Designing a minibinder against a DUF309 domain-containing protein

The target is a DUF309 domain-containing protein from Verrucomicrobiota, and the binder is a 70-residue minibinder. Structures and outcomes alike are computed, not measured: a model predicts each interface and scores it, and whether any of these designs really binds is unknown.

Target sequence: MASQQGRDFDAHYLGYFECFNQELFYEAHDVLEELWLAQGKSGRNYAFYKGLIQLAGAFVHLQKNRLRPSVALFNLAEANLRQYRDRHERFEVAHALGLIAEWRGLVEAGGFEINPLSTSAPPRLGLVGDQS

Starting design: MSREEIREEILEALFAFFFDYDSVDEVVDVIVKNFGSGKSREKLRKFLEKKRRRAKDDDEFARSVLAILE

Backbone model:
């Protein structure tokens, strides 16, 4: 297990996307939070992981029909993720920023009374991978 | 502000805080604004952080904190 710690970190990062894409948003935040806290404030990914955690949290709030808290987290996630380039850690940051703008816009367009999860396909985030 | 409006403001702050570790001071501000400044801000911060760490989820966290404040 020469790279168990490194494999544990990569497993947490990949696990975030696996959970997120199954609408397991609470679990997505939880698994990435472990990696985030282990790397600490001096890590180059501090704001990146924080932004992804907040993004998952925004959808937890939508699942629980808490529209105003979801928008608060969308705003914070956006601010954190904007600090990174288009592709960071095999992830296309612009995709997350676009998804944030789309879902926040849907909540606002519904006057904070219509939950867009009830009328839209669930969100998905993908890692940059093979062209296929 | 009505009692229900105060309750909603606090709940919104508590729900946002659960997934954002840096906003505990914003929750403290909302609590002090609505329930008075008799409590130490440091005591409130420690209380909120302990409740967040020990709660099984965000719902339990927010409801239990609000129930204690009322």
């Amino acid at each position: 297990m020469a790279s168990q710690q490194g494999r544990d970190f990569d497993a947490h990062y990949l696990g975030y996307f696996e959970c997120f894409n199954q609408e397991l948003f609470y679990e997505a935040h939880d698994v990435l939070e472990e990696l985030w806290l282990a790397q600490g404030k001096s890590g180059r990914n501090y704001a990146f992981y924080k932004g992804l955690i907040q993004l998952a949290g925004a959808f937890v709030h939508l699942q629980k029909n808490r529209l105003r808290p979801s928008v608060a987290l969308f705003n914070l996630a956006e601010a954190n993720l904007r600090q990174y380039r288009d592709r960071h850690e095999r992830f296309e940051v612009a995709h997350a920023l676009g998804l944030i703008a789309e879902w926040r816009g849907l909540v606002e367009a519904g006057g904070f009374e219509i939950n867009p999860l009830s009328t839209s396909a669930p969100p998905r985030l993908g890692l940059v991978g093979d062209q296929s | 502000m009505s009692r229900e409006e105060i309750r909603e403001e606090i709940l919104e702050a508590l729900f946002a805080f659960f997934f954002d570790y840096d906003s505990v001071d914003e929750v403290v501000d909302v609590i002090v604004k609505n329930f008075g400044s008799g409590k130490s801000r440091e005591k409130l911060r420690k209380f909120l952080e302990k409740k967040r760490r020990r709660a099984k989820d965000d719902d339990e966290f927010a409801r239990s904190v609000l129930a204690i404040l009322e």

The starting design leans on its first helix and the loop after it. In the predicted pose, F19 is the centrepiece, sitting among the target's Y26, H29, G57, V60, H61 and L73. F18 also meets the target's Y26. One turn back, F15 lies against the target's H61, R66 and P69, and its backbone hydrogen-bonds to that H61. E12 rests on the target's R68 and P69. In the loop, D20 touches the target's L76, Y21 lies on W36, and D22 pairs its charge with K50. Farther along the binder, R52 forms a salt bridge with the target's E33, while D58 and D59 face the basic pair K64 and R66. The site is thus a greasy groove with charged residues around it. Each mutant below is compared with the parent, the best design so far.

The first mutant combines F19→Y and D20→L. F19 fills the greasy groove, and D20 touches the target's L76. The mutant is far inferior by the score, and the parent stays. The model gives no pose firm enough to show new contacts. Tyrosine's added hydroxyl may sit poorly among nonpolar neighbours, though the share of L20 cannot be separated.

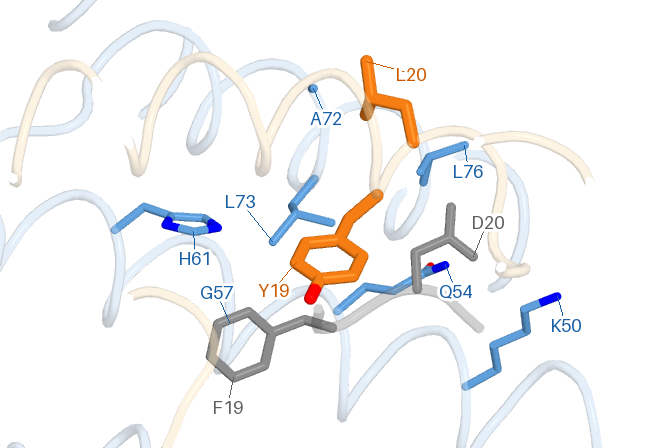
F19→Y and D20→L, laid onto the earlier design's pose, near the target's K50, Q54, G57, H61, A72, L73 and L76; the old side chains are gray, the new ones orange and the target's residues blue. Each close-up shows one of several predicted models, with close polar atoms joined by dashes; a bond that most other predictions lack is treated as absent in the text.

Next come E12→K and R52→Q. E12 lies on the target's R68 and P69, and R52 holds a salt bridge to E33. By the score this pair is far inferior, so neither replacement is kept. No reliable pose emerges. Both changes work against the charges opposite: lysine brings a positive charge towards the target's R68, and glutamine cannot pair with E33 as an ion. Either could be the cause.

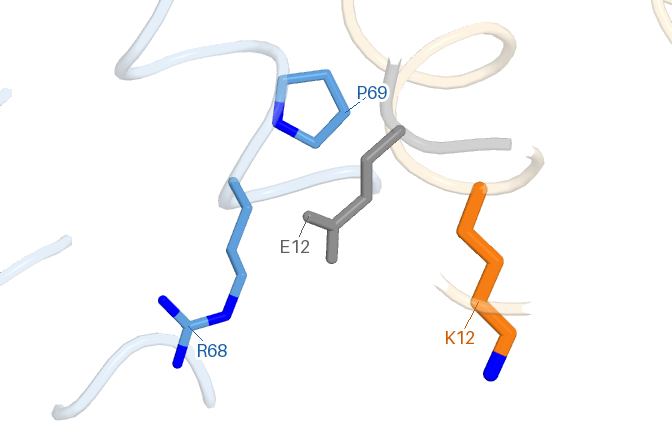
E12→K, laid onto the earlier design's pose, beside the target's R68 and P69.

Another mutant carries E12→D and F19→L. The first shortens the acid beside the target's R68 and P69; the second swaps the large ring in the groove for a smaller nonpolar side chain. The result is inferior by the score, though not drastically, and the parent is unchanged. The new contacts cannot be read with confidence. Leucine probably fills less of the space that F19 occupies, but the pairing leaves this unproven.

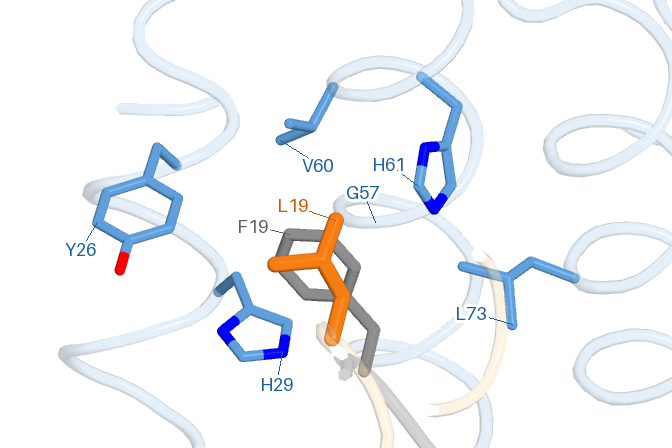
F19→L near the target's Y26, H29, G57, V60, H61 and L73.

F15→D and Y21→G are tried together. F15 packs against the target's H61, R66 and P69, and Y21 covers W36. This mutant proves far inferior by the score, and the parent remains in place. Its interface is not confidently modelled. Aspartate gives up the nonpolar surface of F15, and glycine has no side chain to lay on W36, so both losses plausibly contribute.

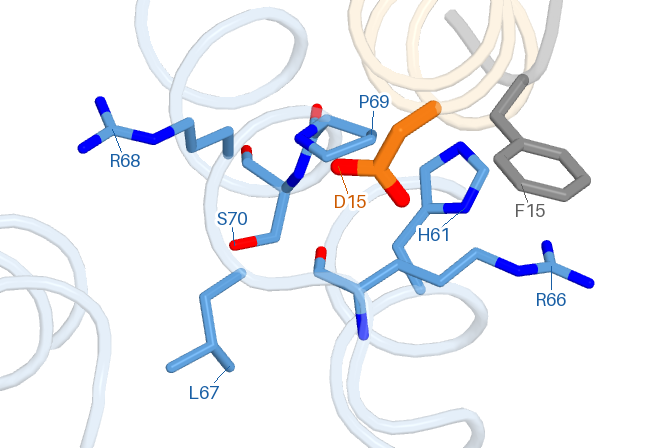
F15→D, laid onto the earlier design's pose, near the target's H61, R66, L67, R68, P69 and S70.

The next pair is D22→N and D58→Y. D22 pairs with the target's K50, and D58 with K64 and R66. The score puts the mutant far below the parent, clearly inferior, and both replacements are dropped. The prediction settles on no dependable pose. Asparagine is neutral, so losing the charge opposite K50 is a likely cost; what Y58 adds to the damage is unclear.

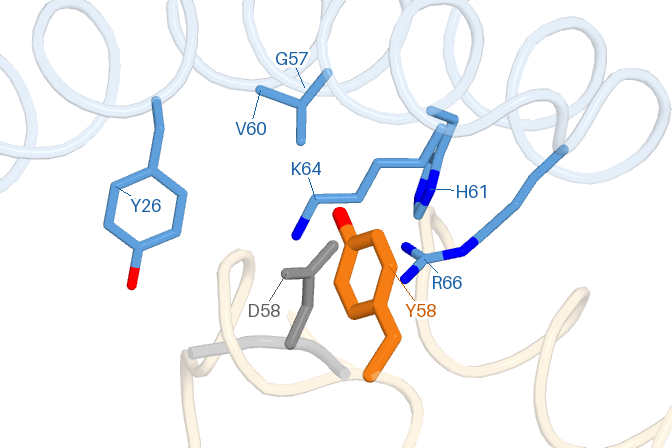
D58→Y, laid onto the earlier design's pose, near the target's Y26, G57, V60, H61, K64 and R66.

R54→E and D58→P follow. R54 has no steady contact with the target, whereas D58 still holds its salt bridges to K64 and R66. Here the mutant is far superior by the score, and both replacements carry forward into a new parent. E54 remains without steady contact, while P58 rests on the target's H61. Elsewhere, the backbones of F19 and D20 now hydrogen-bond to the target's Q54, and that of K56 to Y26; F18 and F19 lose their packing on Y26, and D22 its packing on K50. Nonpolar proline may suit the spot beside H61, but the contacts do not fully explain so large a gain, nor do they divide it between the two replacements.

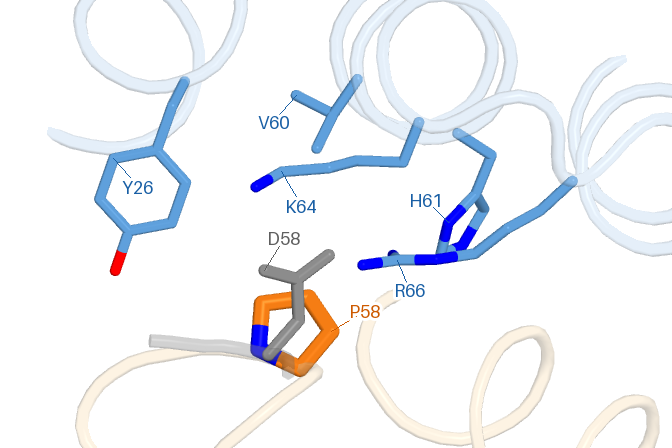
D58→P near the target's Y26, V60, H61, K64 and R66.

On this parent, F19→Y is tried again, now with Y21→R. F19 packs on the target's H29, G57, V60, H61 and L73, and Y21 now hydrogen-bonds to E33 while lying on E33, W36 and I53. The mutant is far inferior by the score, and the parent holds. No contacts can be assigned with confidence. A polar hydroxyl in the groove is again a reasonable suspect; the effect of R21 is hidden by the pairing.

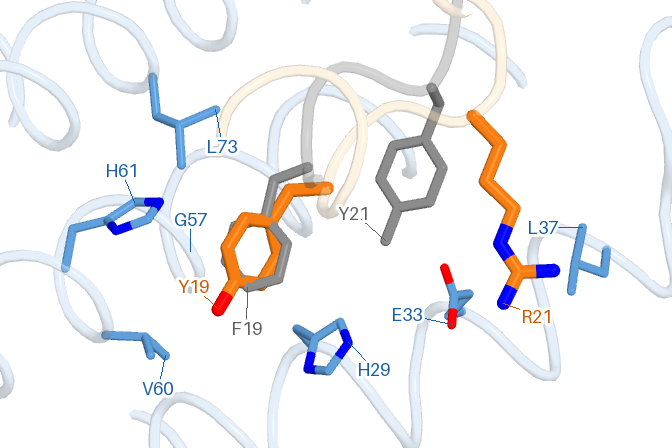
F19→Y and Y21→R near the target's H29, E33, L37, G57, V60, H61 and L73.

F19→K is then combined with D20→W. The first puts a charged chain where the phenylalanine sits in the groove; the second puts a bulky ring where D20 packs on the target's L76. Far inferior by the score, the mutant is set aside, and its pose is too uncertain to interpret. Burying lysine's charge among nonpolar groups is probably costly, and tryptophan may simply be too large.

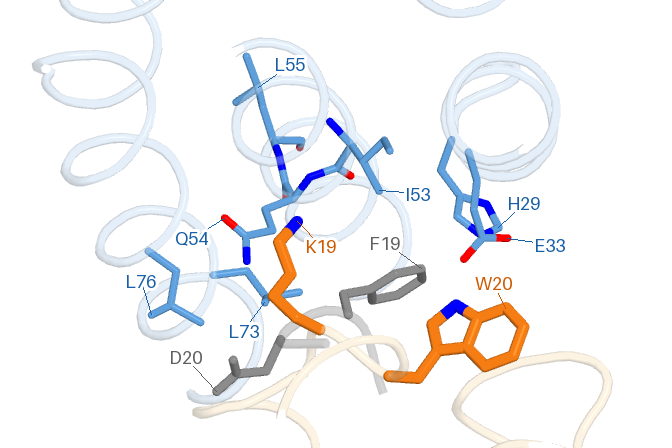
F19→K and D20→W, laid onto the earlier design's pose, near the target's H29, E33, I53, Q54, L55, L73 and L76.

Leucine returns at position 19, this time with D57→F. F19 has the same groove contacts as before, and D57 lies against the target's Y26. By the score the mutant is again inferior, now by a wide margin, and the parent stands. The model offers no settled interface. Leucine's smaller size is consistent with the loss, but F57 could also be responsible.

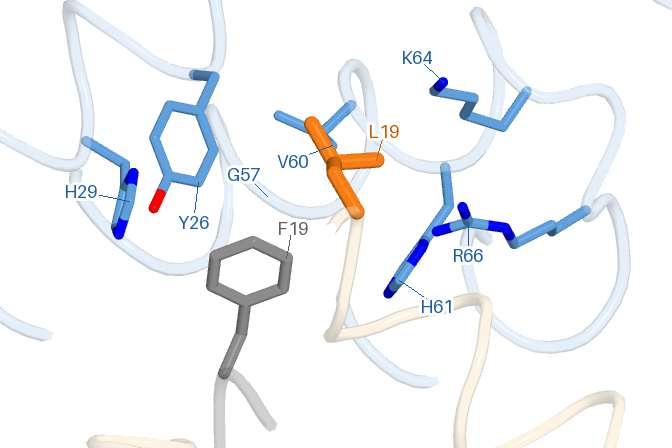
F19→L, laid onto the earlier design's pose, near the target's Y26, H29, G57, V60, H61, K64 and R66.

K56→I and D59→H move the changes to the far end of the binder. K56 meets the target's Y26 through a backbone hydrogen bond, and D59 forms salt bridges with K64 and R66. The outcome is far inferior by the score, so the parent is retained. Again there is no clear pose to examine. The likelier loss is D59's negative charge, which histidine cannot supply opposite two basic residues.

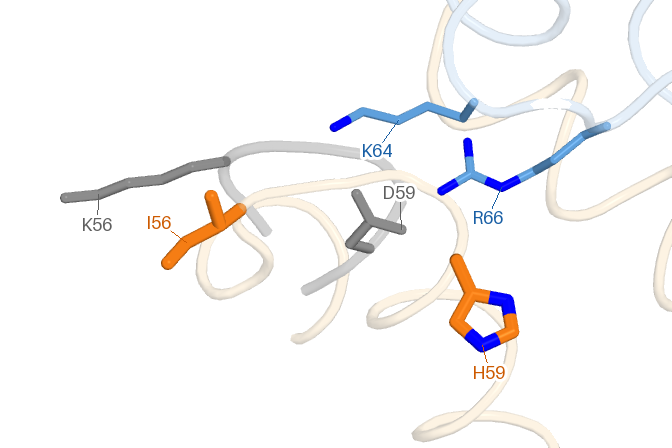
K56→I and D59→H near the target's K64 and R66.

A further mutant has E12→R and P58→D, the latter restoring the starting design's residue. E12 lies on the target's R68 and P69, and P58 on H61. Far inferior by the score, it leaves the parent as it was. Its contacts remain unresolved. Arginine at position 12 brings like charge towards R68, and aspartate gives up proline's nonpolar surface; the two effects cannot be told apart.

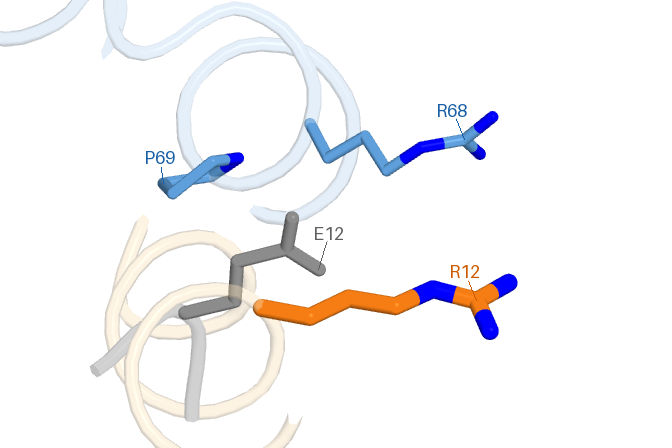
E12→R, laid onto the earlier design's pose, near the target's R68 and P69.

F15→H and F19→H place histidine at both major phenylalanine positions on helix 1. F15 covers the target's H61, R66 and P69, while F19 fills the groove. The double change is far inferior by the score, and neither histidine is kept. The modelled interface is not trustworthy. Histidine is smaller and more polar than phenylalanine, which probably weakens the nonpolar packing at one or both positions.

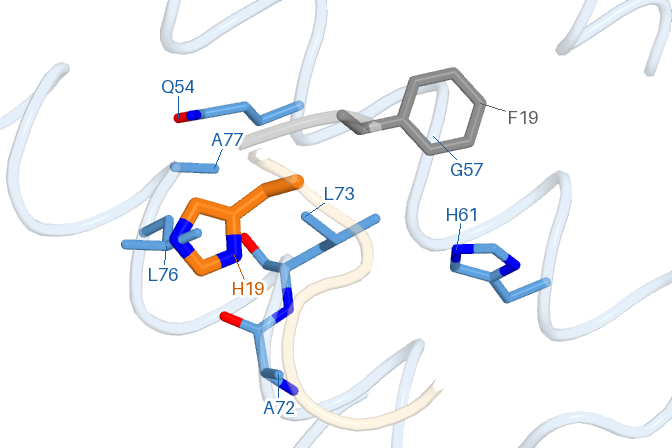
F19→H, laid onto the earlier design's pose, near the target's Q54, G57, H61, A72, L73, L76 and A77.

With F19→Q and Y21→V, the groove receives a polar amide, and the loop exchanges a tyrosine that touches the target's E33, W36 and I53 for a small nonpolar side chain. This mutant too is far inferior by the score; the parent is kept. Nothing firm can be said of its contacts. Glutamine likely suits the groove badly, and valine cannot make a side-chain hydrogen bond to E33.

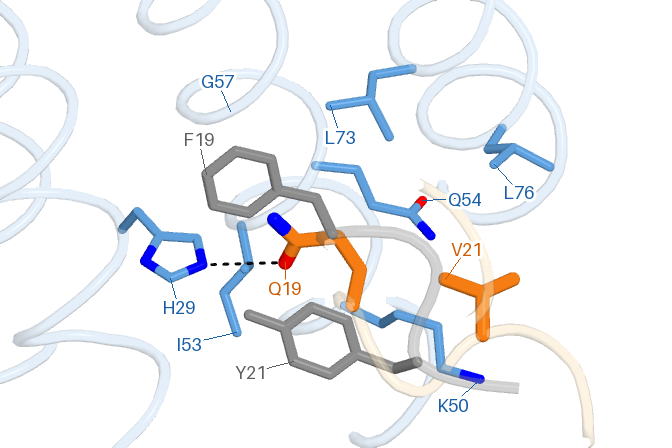
F19→Q and Y21→V near the target's H29, K50, I53, Q54, G57, L73 and L76.

A16→L is paired with F19→P. A16 makes only slight contact with the target's H61, P69, A72 and L73, whereas F19 is deeply engaged in the groove. The score ranks the mutant far inferior, and the parent continues. No usable pose results. Proline generally fits poorly within a helix and also removes the aromatic bulk, so it is a strong suspect, although L16 is not cleared.

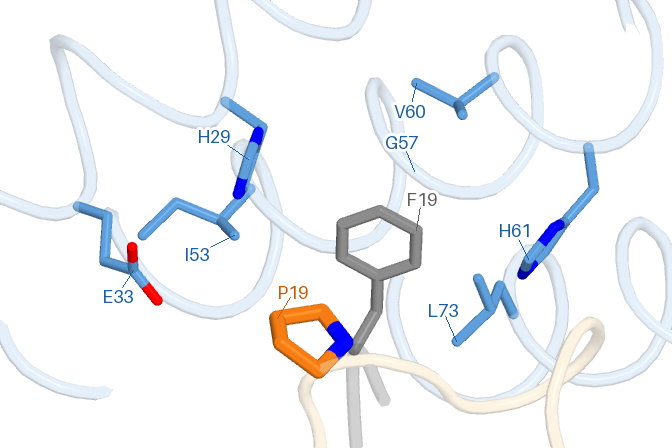
F19→P, laid onto the earlier design's pose, near the target's H29, E33, I53, G57, V60, H61 and L73.

Position 16 is changed again, to valine, alongside K56→R. A16 has the same slight contacts, and K56 bonds to the target's Y26 through its backbone. This mutant is superior by the score, and both replacements join the parent. V16 now packs on the target's P69, and R56 keeps the backbone bond. F18 regains Y26, and D20 gains a salt bridge to K50 and a side-chain hydrogen bond to Q54, while the backbone bonds from F19 and D20 to Q54 disappear. The extra nonpolar surface of valine offers a modest reason, with R56's part unresolved.

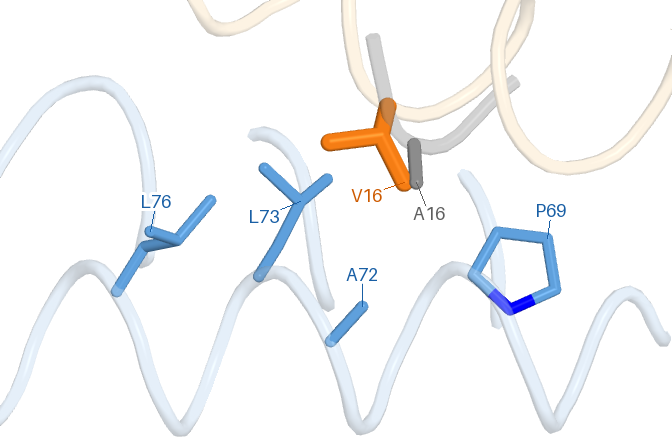
A16→V near the target's P69, A72, L73 and L76.

D20→T and R52→V both remove charge. D20 now pairs with the target's K50, bonds to Q54 and touches L76; R52 pairs with E33. The mutant is far inferior by the score, and both charged residues stay in the parent. This time the contacts are readable: T20 keeps only L76, and V52 has no steady contact. The lost charge pairing probably explains the drop, without showing which position matters more.

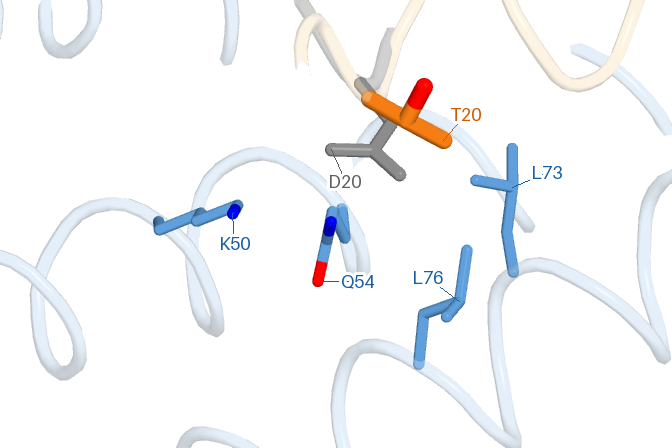
D20→T near the target's K50, Q54, L73 and L76.

F15→Y and F18→A are tested together. F15 holds the target's H61, R66 and P69, and F18 packs on Y26. The pair is inferior by the score, a plain loss, not a large one, and the parent is unaltered. Y15 reproduces all the contacts of F15, but A18 reaches nothing steadily, and V16 and P58 lose their packing on P69 and H61. Alanine's small size is the likelier weakness.

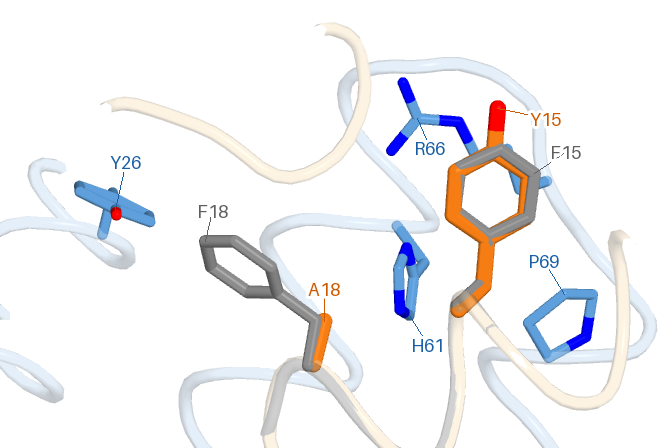
F15→Y and F18→A near the target's Y26, H61, R66 and P69.

E12→D and Y21→R have each appeared before in other pairings. Now they come together: E12 lies on the target's R68 and P69, and Y21 on W36 and L37. The mutant is superior by the score, and both replacements are carried forward. D12 keeps P69 but not R68, while R21 packs on E33 and W36 and forms a salt bridge with E33. That new pairing of opposite charges is a plausible source of the gain, though D12 may also help.

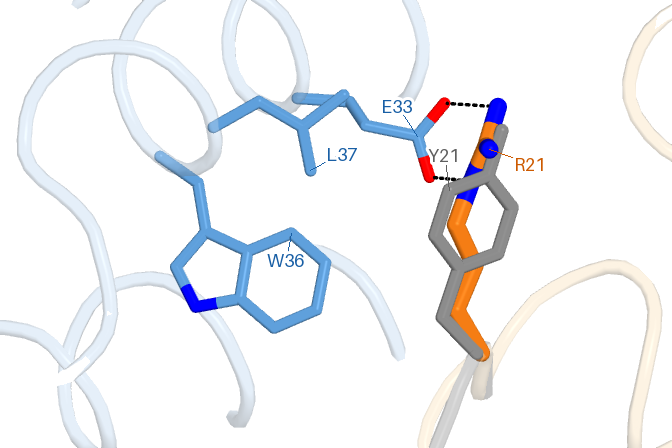
Y21→R near the target's E33, W36 and L37.

F19→M and V27→A change the groove residue and a helix 2 residue that has no steady contact. F19 again packs on the target's Y26, H29, G57, V60, H61 and L73. By the score the mutant is neither superior nor inferior, about level with the parent, so the parent is kept. M19 holds all of those except Y26 and adds a backbone hydrogen bond to H29; A27 still touches nothing steadily. D20 loses K50 and L76, while R21 gains L37 and P58 gains R66. Methionine is flexible and nonpolar, which may be why it is tolerated here.

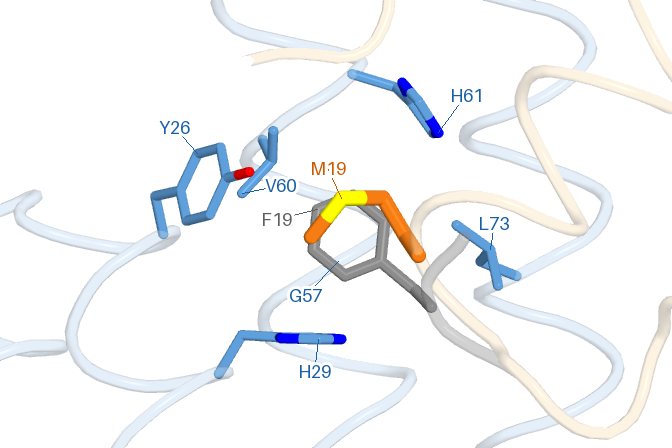
F19→M near the target's Y26, H29, G57, V60, H61 and L73.

The best design overall is therefore the parent carrying E12→D, A16→V, Y21→R, R54→E, K56→R and D58→P. It is far superior to the starting design by the score, and its interface is predicted with confidence.

Final design: MSREEIREEILDALFVFFFDRDSVDEVVDVIVKNFGSGKSREKLRKFLEKKRREARDPDEFARSVLAILE

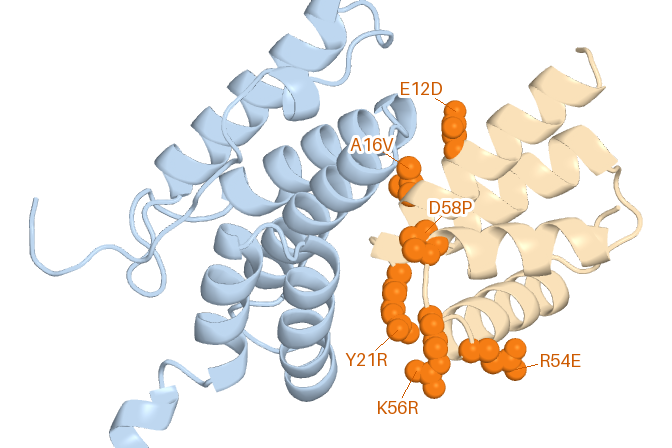
The whole final complex, with the target in pale blue, the binder in pale orange, and the side chains that differ from the start as orange spheres.

What the predictions favor is a nonpolar helix 1 set in the target's groove, with matched charges around it. Position 19 is central and wants a large nonpolar side chain: phenylalanine serves best, methionine looks tolerable, and every mutant with tyrosine, leucine, lysine, histidine, glutamine or proline there scores worse, though always alongside another change. Position 15 favors phenylalanine against the target's H61, R66 and P69; aspartate and histidine appear in poor pairs, while tyrosine keeps the contacts and remains undecided. Position 18 seems to need enough bulk to reach Y26, and valine at position 16 adds useful cover over P69.

Around the groove, charge should answer charge. An acid at position 12 suits the surroundings of R68, where lysine and arginine are best avoided. Acids at positions 20, 22 and 59 face basic residues of the target, and R52 faces E33. Arginine at position 21 can also pair with E33, but its benefit depends on the company it keeps, since it appears in one poor pair and one good one. Position 58 is the exception: proline does well there despite giving up a salt bridge, so a charge pair is not always the better choice. These edits were nearly all tested in twos, so each preference is a lead for single-change tests, not a settled rule.